# Mutating a minibinder against a Calothrix phage tail assembly protein

The target, a phage tail assembly protein from an unclassified Calothrix (possibly just one domain): MLTTEFEFTLPRGLMDEERVIHRHGVMRLATAKDEIIVQKDRRTQDSPAYGTLVMFSQVILKLGNLSQITPEQLENLFSFDLSYLREFYDRINQQGNAQIPVICPSCNHKFRQELMLSGEL

The starting binder, 70 residues long: GPPPAEMSFEEAEALLDRMLDRGDLSRRTLERVIEAFQGFVDRNAGEPRSSNVFQATAFIRVLERELARN

Structure prediction before any mutation:
């Protein structure tokens, strides 16, 4: 049974313009299309850190009662919650499974080649 | 309440919430919350892809980073 959507709860919560706190959300697994969208967004090119918010806006399917989830709304995340979401994102997309293994007999442990397009988030 | 290593996910979450509400990022408090989530993860190793296990693992990583800054 393959699960592609994972529930999470923000420790502090995202405050919207009406000062309502949104905590309960669902994140889906990222796809190659999501990576392309993030890399093509000009805000990512201006600030690689912004690419994280663009990715989260793509993969967060639900957050409280927000009608839309946009990078601009996510700018208001508390720093603890942002750090938590980055770790949660990494865990559910797990272990760099998309990495291309590079095996070098003399290196003992293979160089872990991750195409860092998603890792820049 | 129960010892940290025996806490449910919800109990560990409540401990984290209290830490954040009080602004208490002391080494002792961070270690206690980490122990609670680590205990939960250890007892639920048979369900490694559950949302609660992923959440607990993420909390541990964030809290360990905070601990290293102290």
């Amino acid at each position: 049974m393959l699960t592609t959507e994972f529930e999470f709860t923000l420790p502090r919560g995202l405050m919207d313009e009406e000062r309502v706190i949104h905590r309960h959300g669902v994140m889906r697994l990222a796809t190659a299309k999501d990576e392309i969208i993030v890399q093509k967004d000009r805000r990512t090119q201006d600030s690689p850190a912004y690419g994280t918010l663009v990715m989260f806006s793509q993969v967060i399917l639900k957050l409280g009662n927000l009608s839309q989830i946009t990078p601009e709304q996510l700018e208001n995340l508390f720093s603890f919650d942002l750090s938590y979401l980055r770790e949660f994102y990494d865990r559910i997309n797990q272990q760099g499974n998309a990495q291309i293994p590079v095996i070098c007999p003399s290196c003992n442990h293979k160089f872990r080649q991750e195409l860092m397009l998603s890792g820049e988030l | 309440g129960p010892p940290p290593a025996e806490m449910s996910f919800e109990e560990a979450e409540a401990l984290l919430d209290r830490m954040l509400d009080r602004g208490d990022l002391s080494r002792r408090t961070l270690e206690r919350v980490i122990e609670a989530f680590q205990g939960f993860v250890d007892r639920n190793a048979g369900e490694p892809r559950s949302s609660n296990v992923f959440q607990a693992t993420a909390f541990i990583r964030v809290l360990e980073r905070e601990l290293a800054r102290n």

The binder's third helix lies against a target helix bearing F80, Y84, E87, F88 and R91, and beside a target strand running from F6 to T9. Its first helix reaches target P11, R12 and R23. All structures and outcomes here are computed, and none has been tested experimentally.

Mutations are always in the binder. Each design is built on and compared with the parent sequence, meaning the best so far.

## R49Q+Q55N+L63K

R49 grazes target I92, L63 touches target F80, and Q55 hydrogen-bonds to target Y84 and the T9 backbone. This variant is predicted to bind more weakly than the parent. No reliable complex emerges. Asparagine may fall short of those bonds, and lysine suits an aromatic patch less well than leucine, but the effects are inseparable.

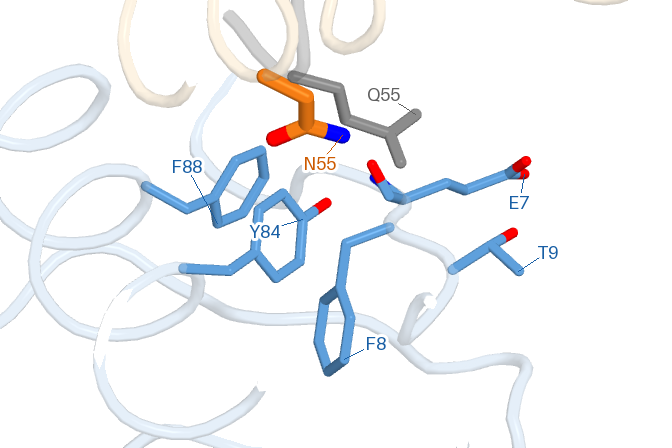
Q55N on the parent's pose near target T9 and Y84, with the old side chain gray, the new one orange and target residues blue. In every panel, a dashed line is a polar contact in that particular model; only those that persist from model to model count as bonds in the text.

## E13K+F54H+F59H

E13 brushes target T9, F54 nestles among target F6, F88, R91 and I92, and F59 meets target P11 and Y84. Modelled binding appears diminished, with the binder's position uncertain. Two polar rings in largely greasy surroundings are a plausible cause.

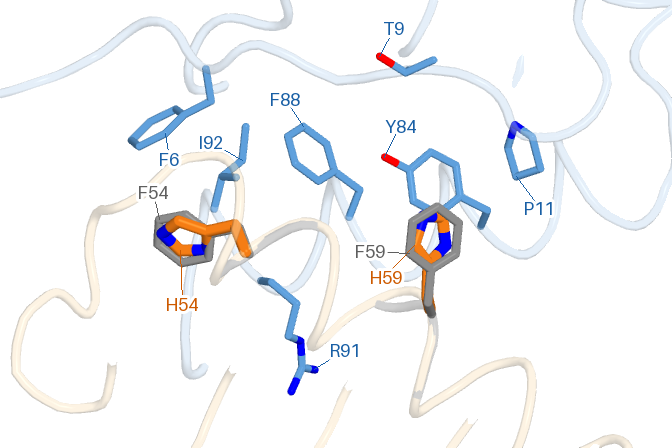
F54H and F59H on the parent's pose, with target F6, P11, Y84 and F88.

## A58R+L63I

A58 sits against target Y84, E87 and F88, and L63 against target F80. The variant is expected to bind less avidly and has no dependable pose. Arginine probably overfills alanine's space, though L63I may contribute.

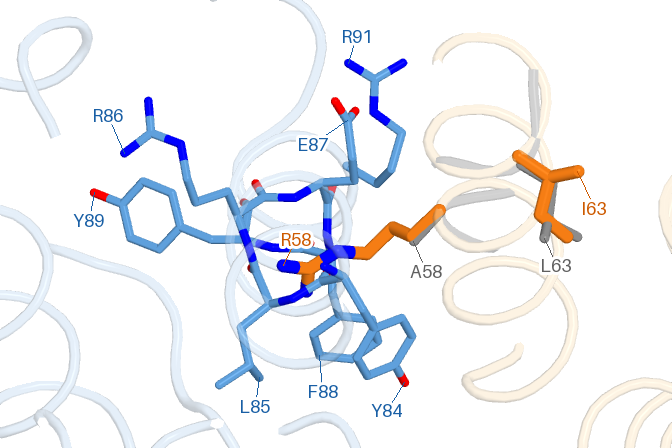
A58R and L63I on the parent's pose, with target Y84, E87 and F88.

## F54Q+R61S+L63I

Alongside the hydrophobic contacts of F54 and L63, R61 forms a salt bridge with target E87 while lying near the like-charged target R91. The modelled variant seems a weaker binder and cannot be placed with confidence. Giving up both aromatic packing and a salt bridge could explain that.

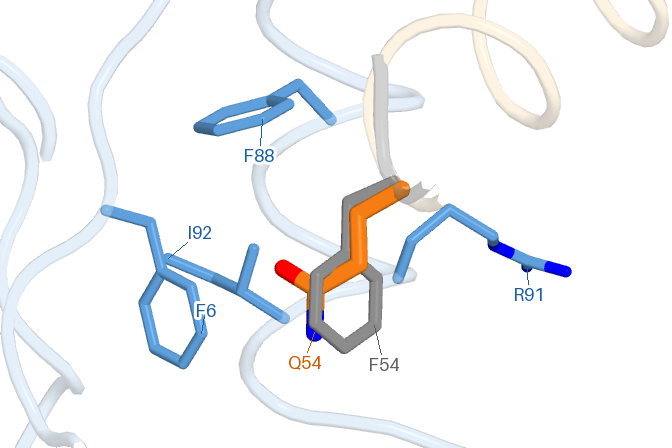
F54Q on the parent's pose, with target F6, F88, R91 and I92.

## F54L

Here only the ring beside target F6, F88 and I92 changes. Predicted binding is reduced, and no clear pose forms. Leucine is hydrophobic but smaller, so it may supply too little packing in this parent.

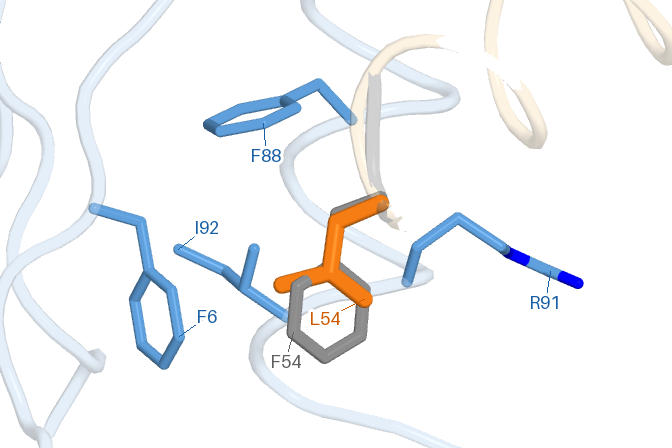
F54L on the parent's pose, with target F6, F88, R91 and I92.

## L15K+G39A+F54P

Neither L15 nor G39 contacts the target consistently, whereas F54 occupies the patch around target F88. This variant is computed to bind less tightly, without a settled position. Proline removes the ring and may disturb the helix, making it the likeliest culprit.

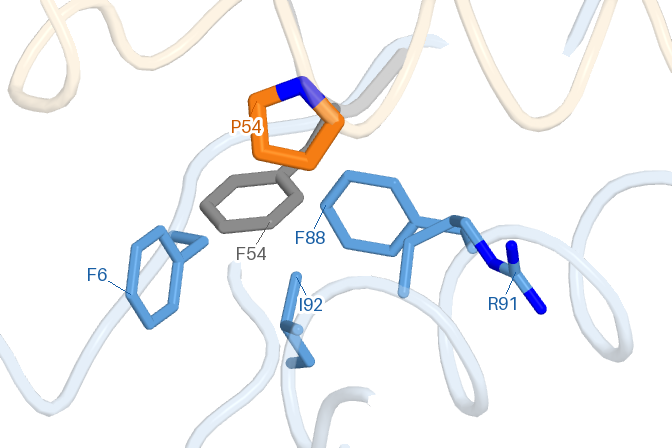
F54P on the parent's pose, with target F6, F88, R91 and I92.

## R65G

R65 makes a salt bridge with target E87. The variant is a weaker binder in the prediction, and its docking is uncertain. Glycine erases the charge pair and favors helices poorly, and either could matter.

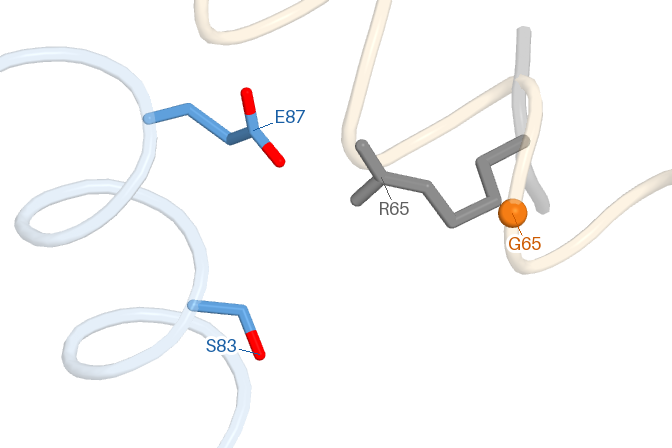
R65G, with target S83 and E87.

## F54L+T57V+R61F

F54 lies in its hydrophobic patch, T57 touches target R91, and R61 sits between target E87 and R91. Modelled binding appears greatly enhanced, and this becomes the parent sequence.

The pose shifts. L54 keeps target F6, F88 and R91, V57 adds target I100, and F61 rests against target E87 and R91. Binder R49 now hydrogen-bonds to the backbone of target R91 and I92. Since F54L alone was unfavorable, the gain presumably depends on one or both of its companions. They offer nonpolar surface to the stem of target R91, and R61F also removes a charge repulsion.

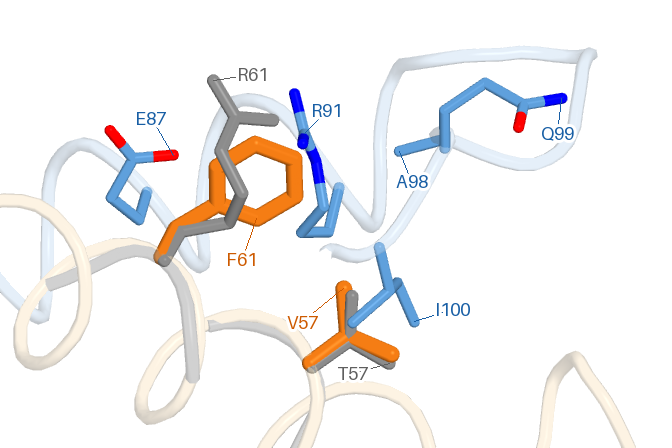
T57V and R61F, with the old binder laid onto the new pose beside target E87, R91 and I100.

## D42E

D42, in the second helix, has no lasting contact with the target. The variant is predicted to bind more avidly and is carried forward.

E42 just reaches target Q113. Binder E35 gains target P105, Q38 bonds to the target's P101 backbone and L54 regains target I92, while L16 loses target F80. The longer side chain may help seat the second helix, though its own faint contact explains little.

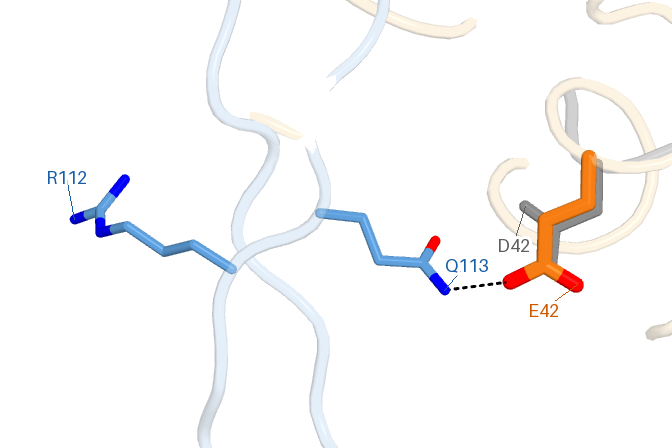
D42E, with target R112 and Q113.

## Q55L

Q55 hydrogen-bonds to target Y84 and the backbone of E7 and T9, while lying against target F8 and F88. The modelled variant seems a far weaker binder, with no trustworthy pose. Leucine can offer packing but no side-chain hydrogen bonds, so those bonds are probably essential.

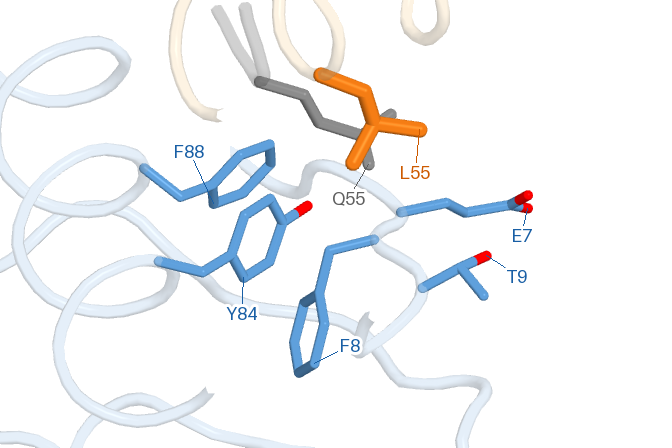
Q55L, with target E7, F8, T9, Y84 and F88.

## E35R+R49P

E35 touches target P105, and the loop residue R49 bonds to the backbone of target R91, I92 and L117. Predicted binding is sharply reduced, leaving the complex poorly defined. Proline cannot replace arginine's hydrogen bonds, although the charge reversal at 35 may also hurt.

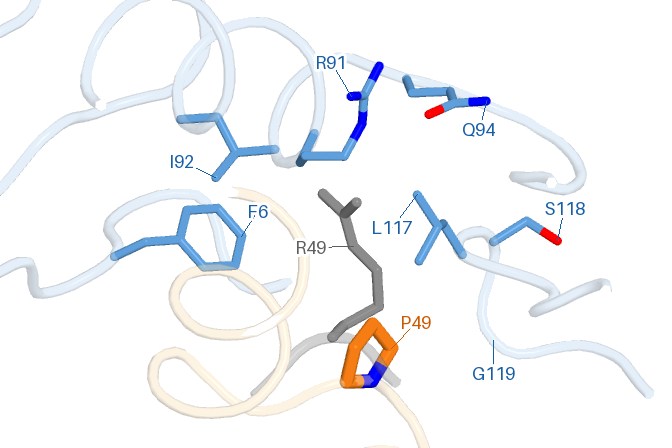
R49P on the parent's pose, with target R91, I92 and L117.

## E13Q+F59L

E13 only skims target T9, and F59 contacts target P11 and Y84. This variant is computed to bind more tightly and becomes the parent.

Q13 settles against target T9, and L59 retains only target Y84. Binder V41 gains target L115, while L54 loses target I92. A neutral residue at 13 or a smaller hydrophobe at 59 may let the helices fit better, but neither is tried alone.

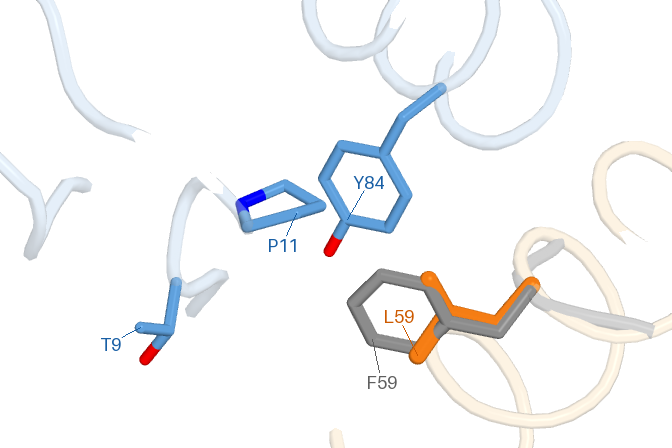
F59L, with target T9, P11 and Y84.

## V62T

V62 is surrounded by target F80, S83, Y84 and E87. The variant is predicted to be a much weaker binder.

T62 keeps all but E87, yet the pose moves, and binder Q38, V41 and R49 lose packing against target V102, L115 and L117 respectively. Threonine nearly matches valine in shape, so the likely cost is a hydroxyl in a spot that prefers carbon.

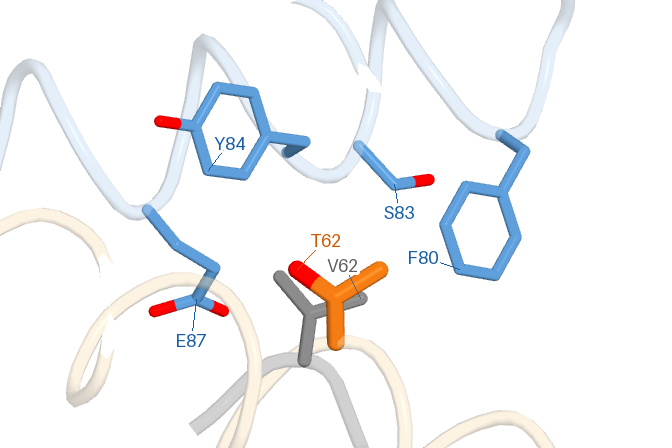
V62T, with target F80, S83, Y84 and E87.

## E42L+R49M+L67F

In this parent, E42 hydrogen-bonds to target Q113, R49 bonds to the backbone of target R91, I92, Q94 and L117, and L67 grazes target I103. Modelled binding appears greatly diminished.

L42 touches target V102, M49 merely brushes target F6 and Q94, and F67 finds no steady partner. Binder F61 also loses target R91. The missing hydrogen bonds, especially arginine's, are the probable cause.

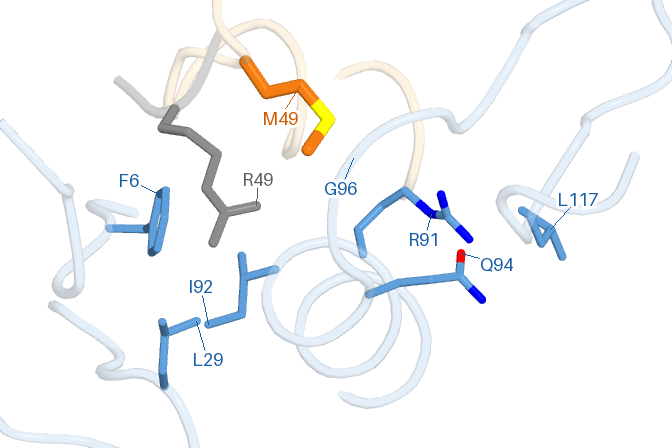
R49M, with target R91, I92, Q94 and L117.

## Q38R

Q38 rests against target V102. The variant is expected to bind about as well as the parent, which is retained.

R38 bonds to the backbone of target P101. Binder F61 gains target R112, while R49 loses packing against target L117. These exchanges may simply cancel.

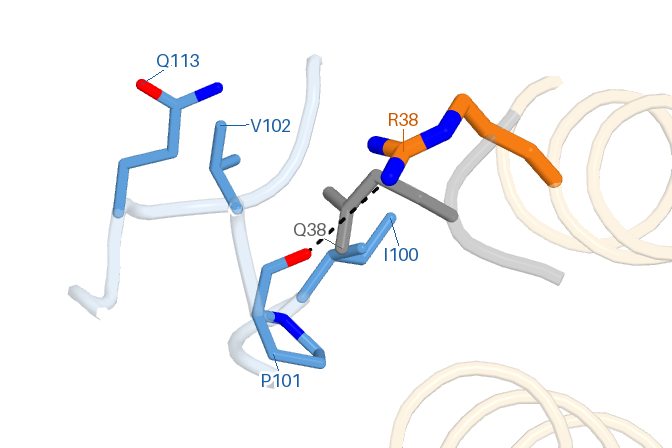
Q38R, with target P101 and V102.

## E31L+Q55E+V62D

E31 lightly touches target I103 and N108, Q55 bonds to the target strand, and V62 sits by target F80 and Y84. The modelled variant seems far weaker and has no credible pose.

Glutamate lacks the amide that donates hydrogen bonds, and aspartate brings negative charge near target E87. Both explanations fit the single mutations at 55 and 62, though neither is isolated here.

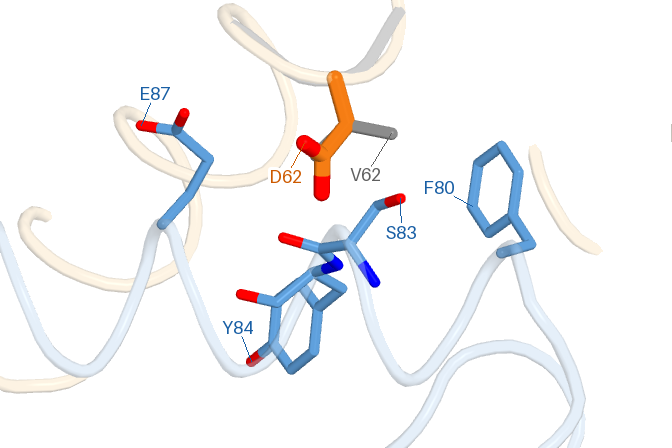
V62D on the parent's pose, with target F80, Y84 and E87.

## L16Y+V57E

L16 has slight contact with target P11, and V57 lies against target R91. Predicted binding is roughly maintained, so the parent stays.

Y16 bonds to the target's P11 backbone, and E57 forms a salt bridge with target R91. The pose shifts, adding some third-helix packing but costing binder L20, Q38 and V41 their contacts with target P11, V102 and L115. Gains and losses apparently balance.

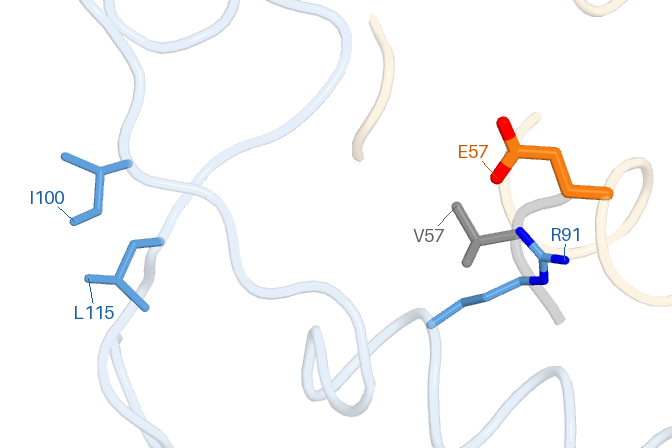
V57E, with target R91, I100 and L115.

## What this target wants from a binder

The best design carries E13Q+D42E+F54L+T57V+F59L+R61F and is predicted to bind far better than the starting binder, with a confidently modelled interface.

Its sequence: GPPPAEMSFEEAQALLDRMLDRGDLSRRTLERVIEAFQGFVERNAGEPRSSNVLQAVALIFVLERELARN

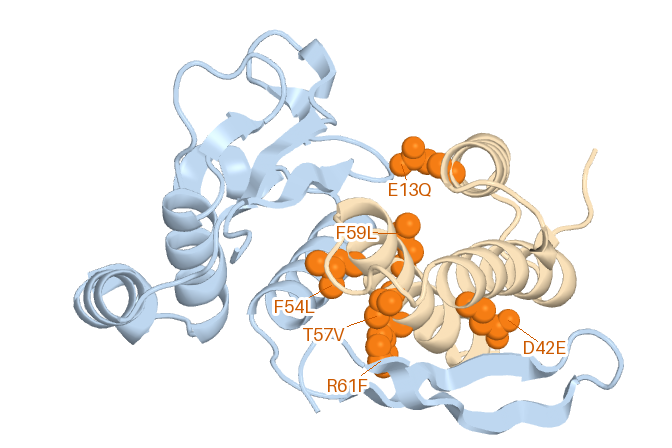
The final complex, with the target pale blue, the binder pale orange and the side chains changed from the start as orange spheres.

The predictions favor a mostly nonpolar face on the binder's third helix: small A58 and hydrophobic V62 against target Y84 and E87, L63 against target F80, and F61 across target E87, R91, I100 and P101. Leucine suits 54 when accompanied by V57 and F61, and suits 59 alongside Q13.

They also favor specific polar anchors: binder Q55 for the target strand and Y84, R49 for the target backbone around R91 and L117, R65 for target E87, and E42 for target Q113. Position 38 tolerates arginine, and 57 tolerates glutamate at least alongside Y16.

The clearest things to avoid, each unfavorable alone in the predictions, are a hydrophobic replacement for Q55, a polar one for V62 and glycine at 65. Bulk at 58, polar residues or proline at 54, and loss of R49 also look risky, though that evidence comes only from combined mutations.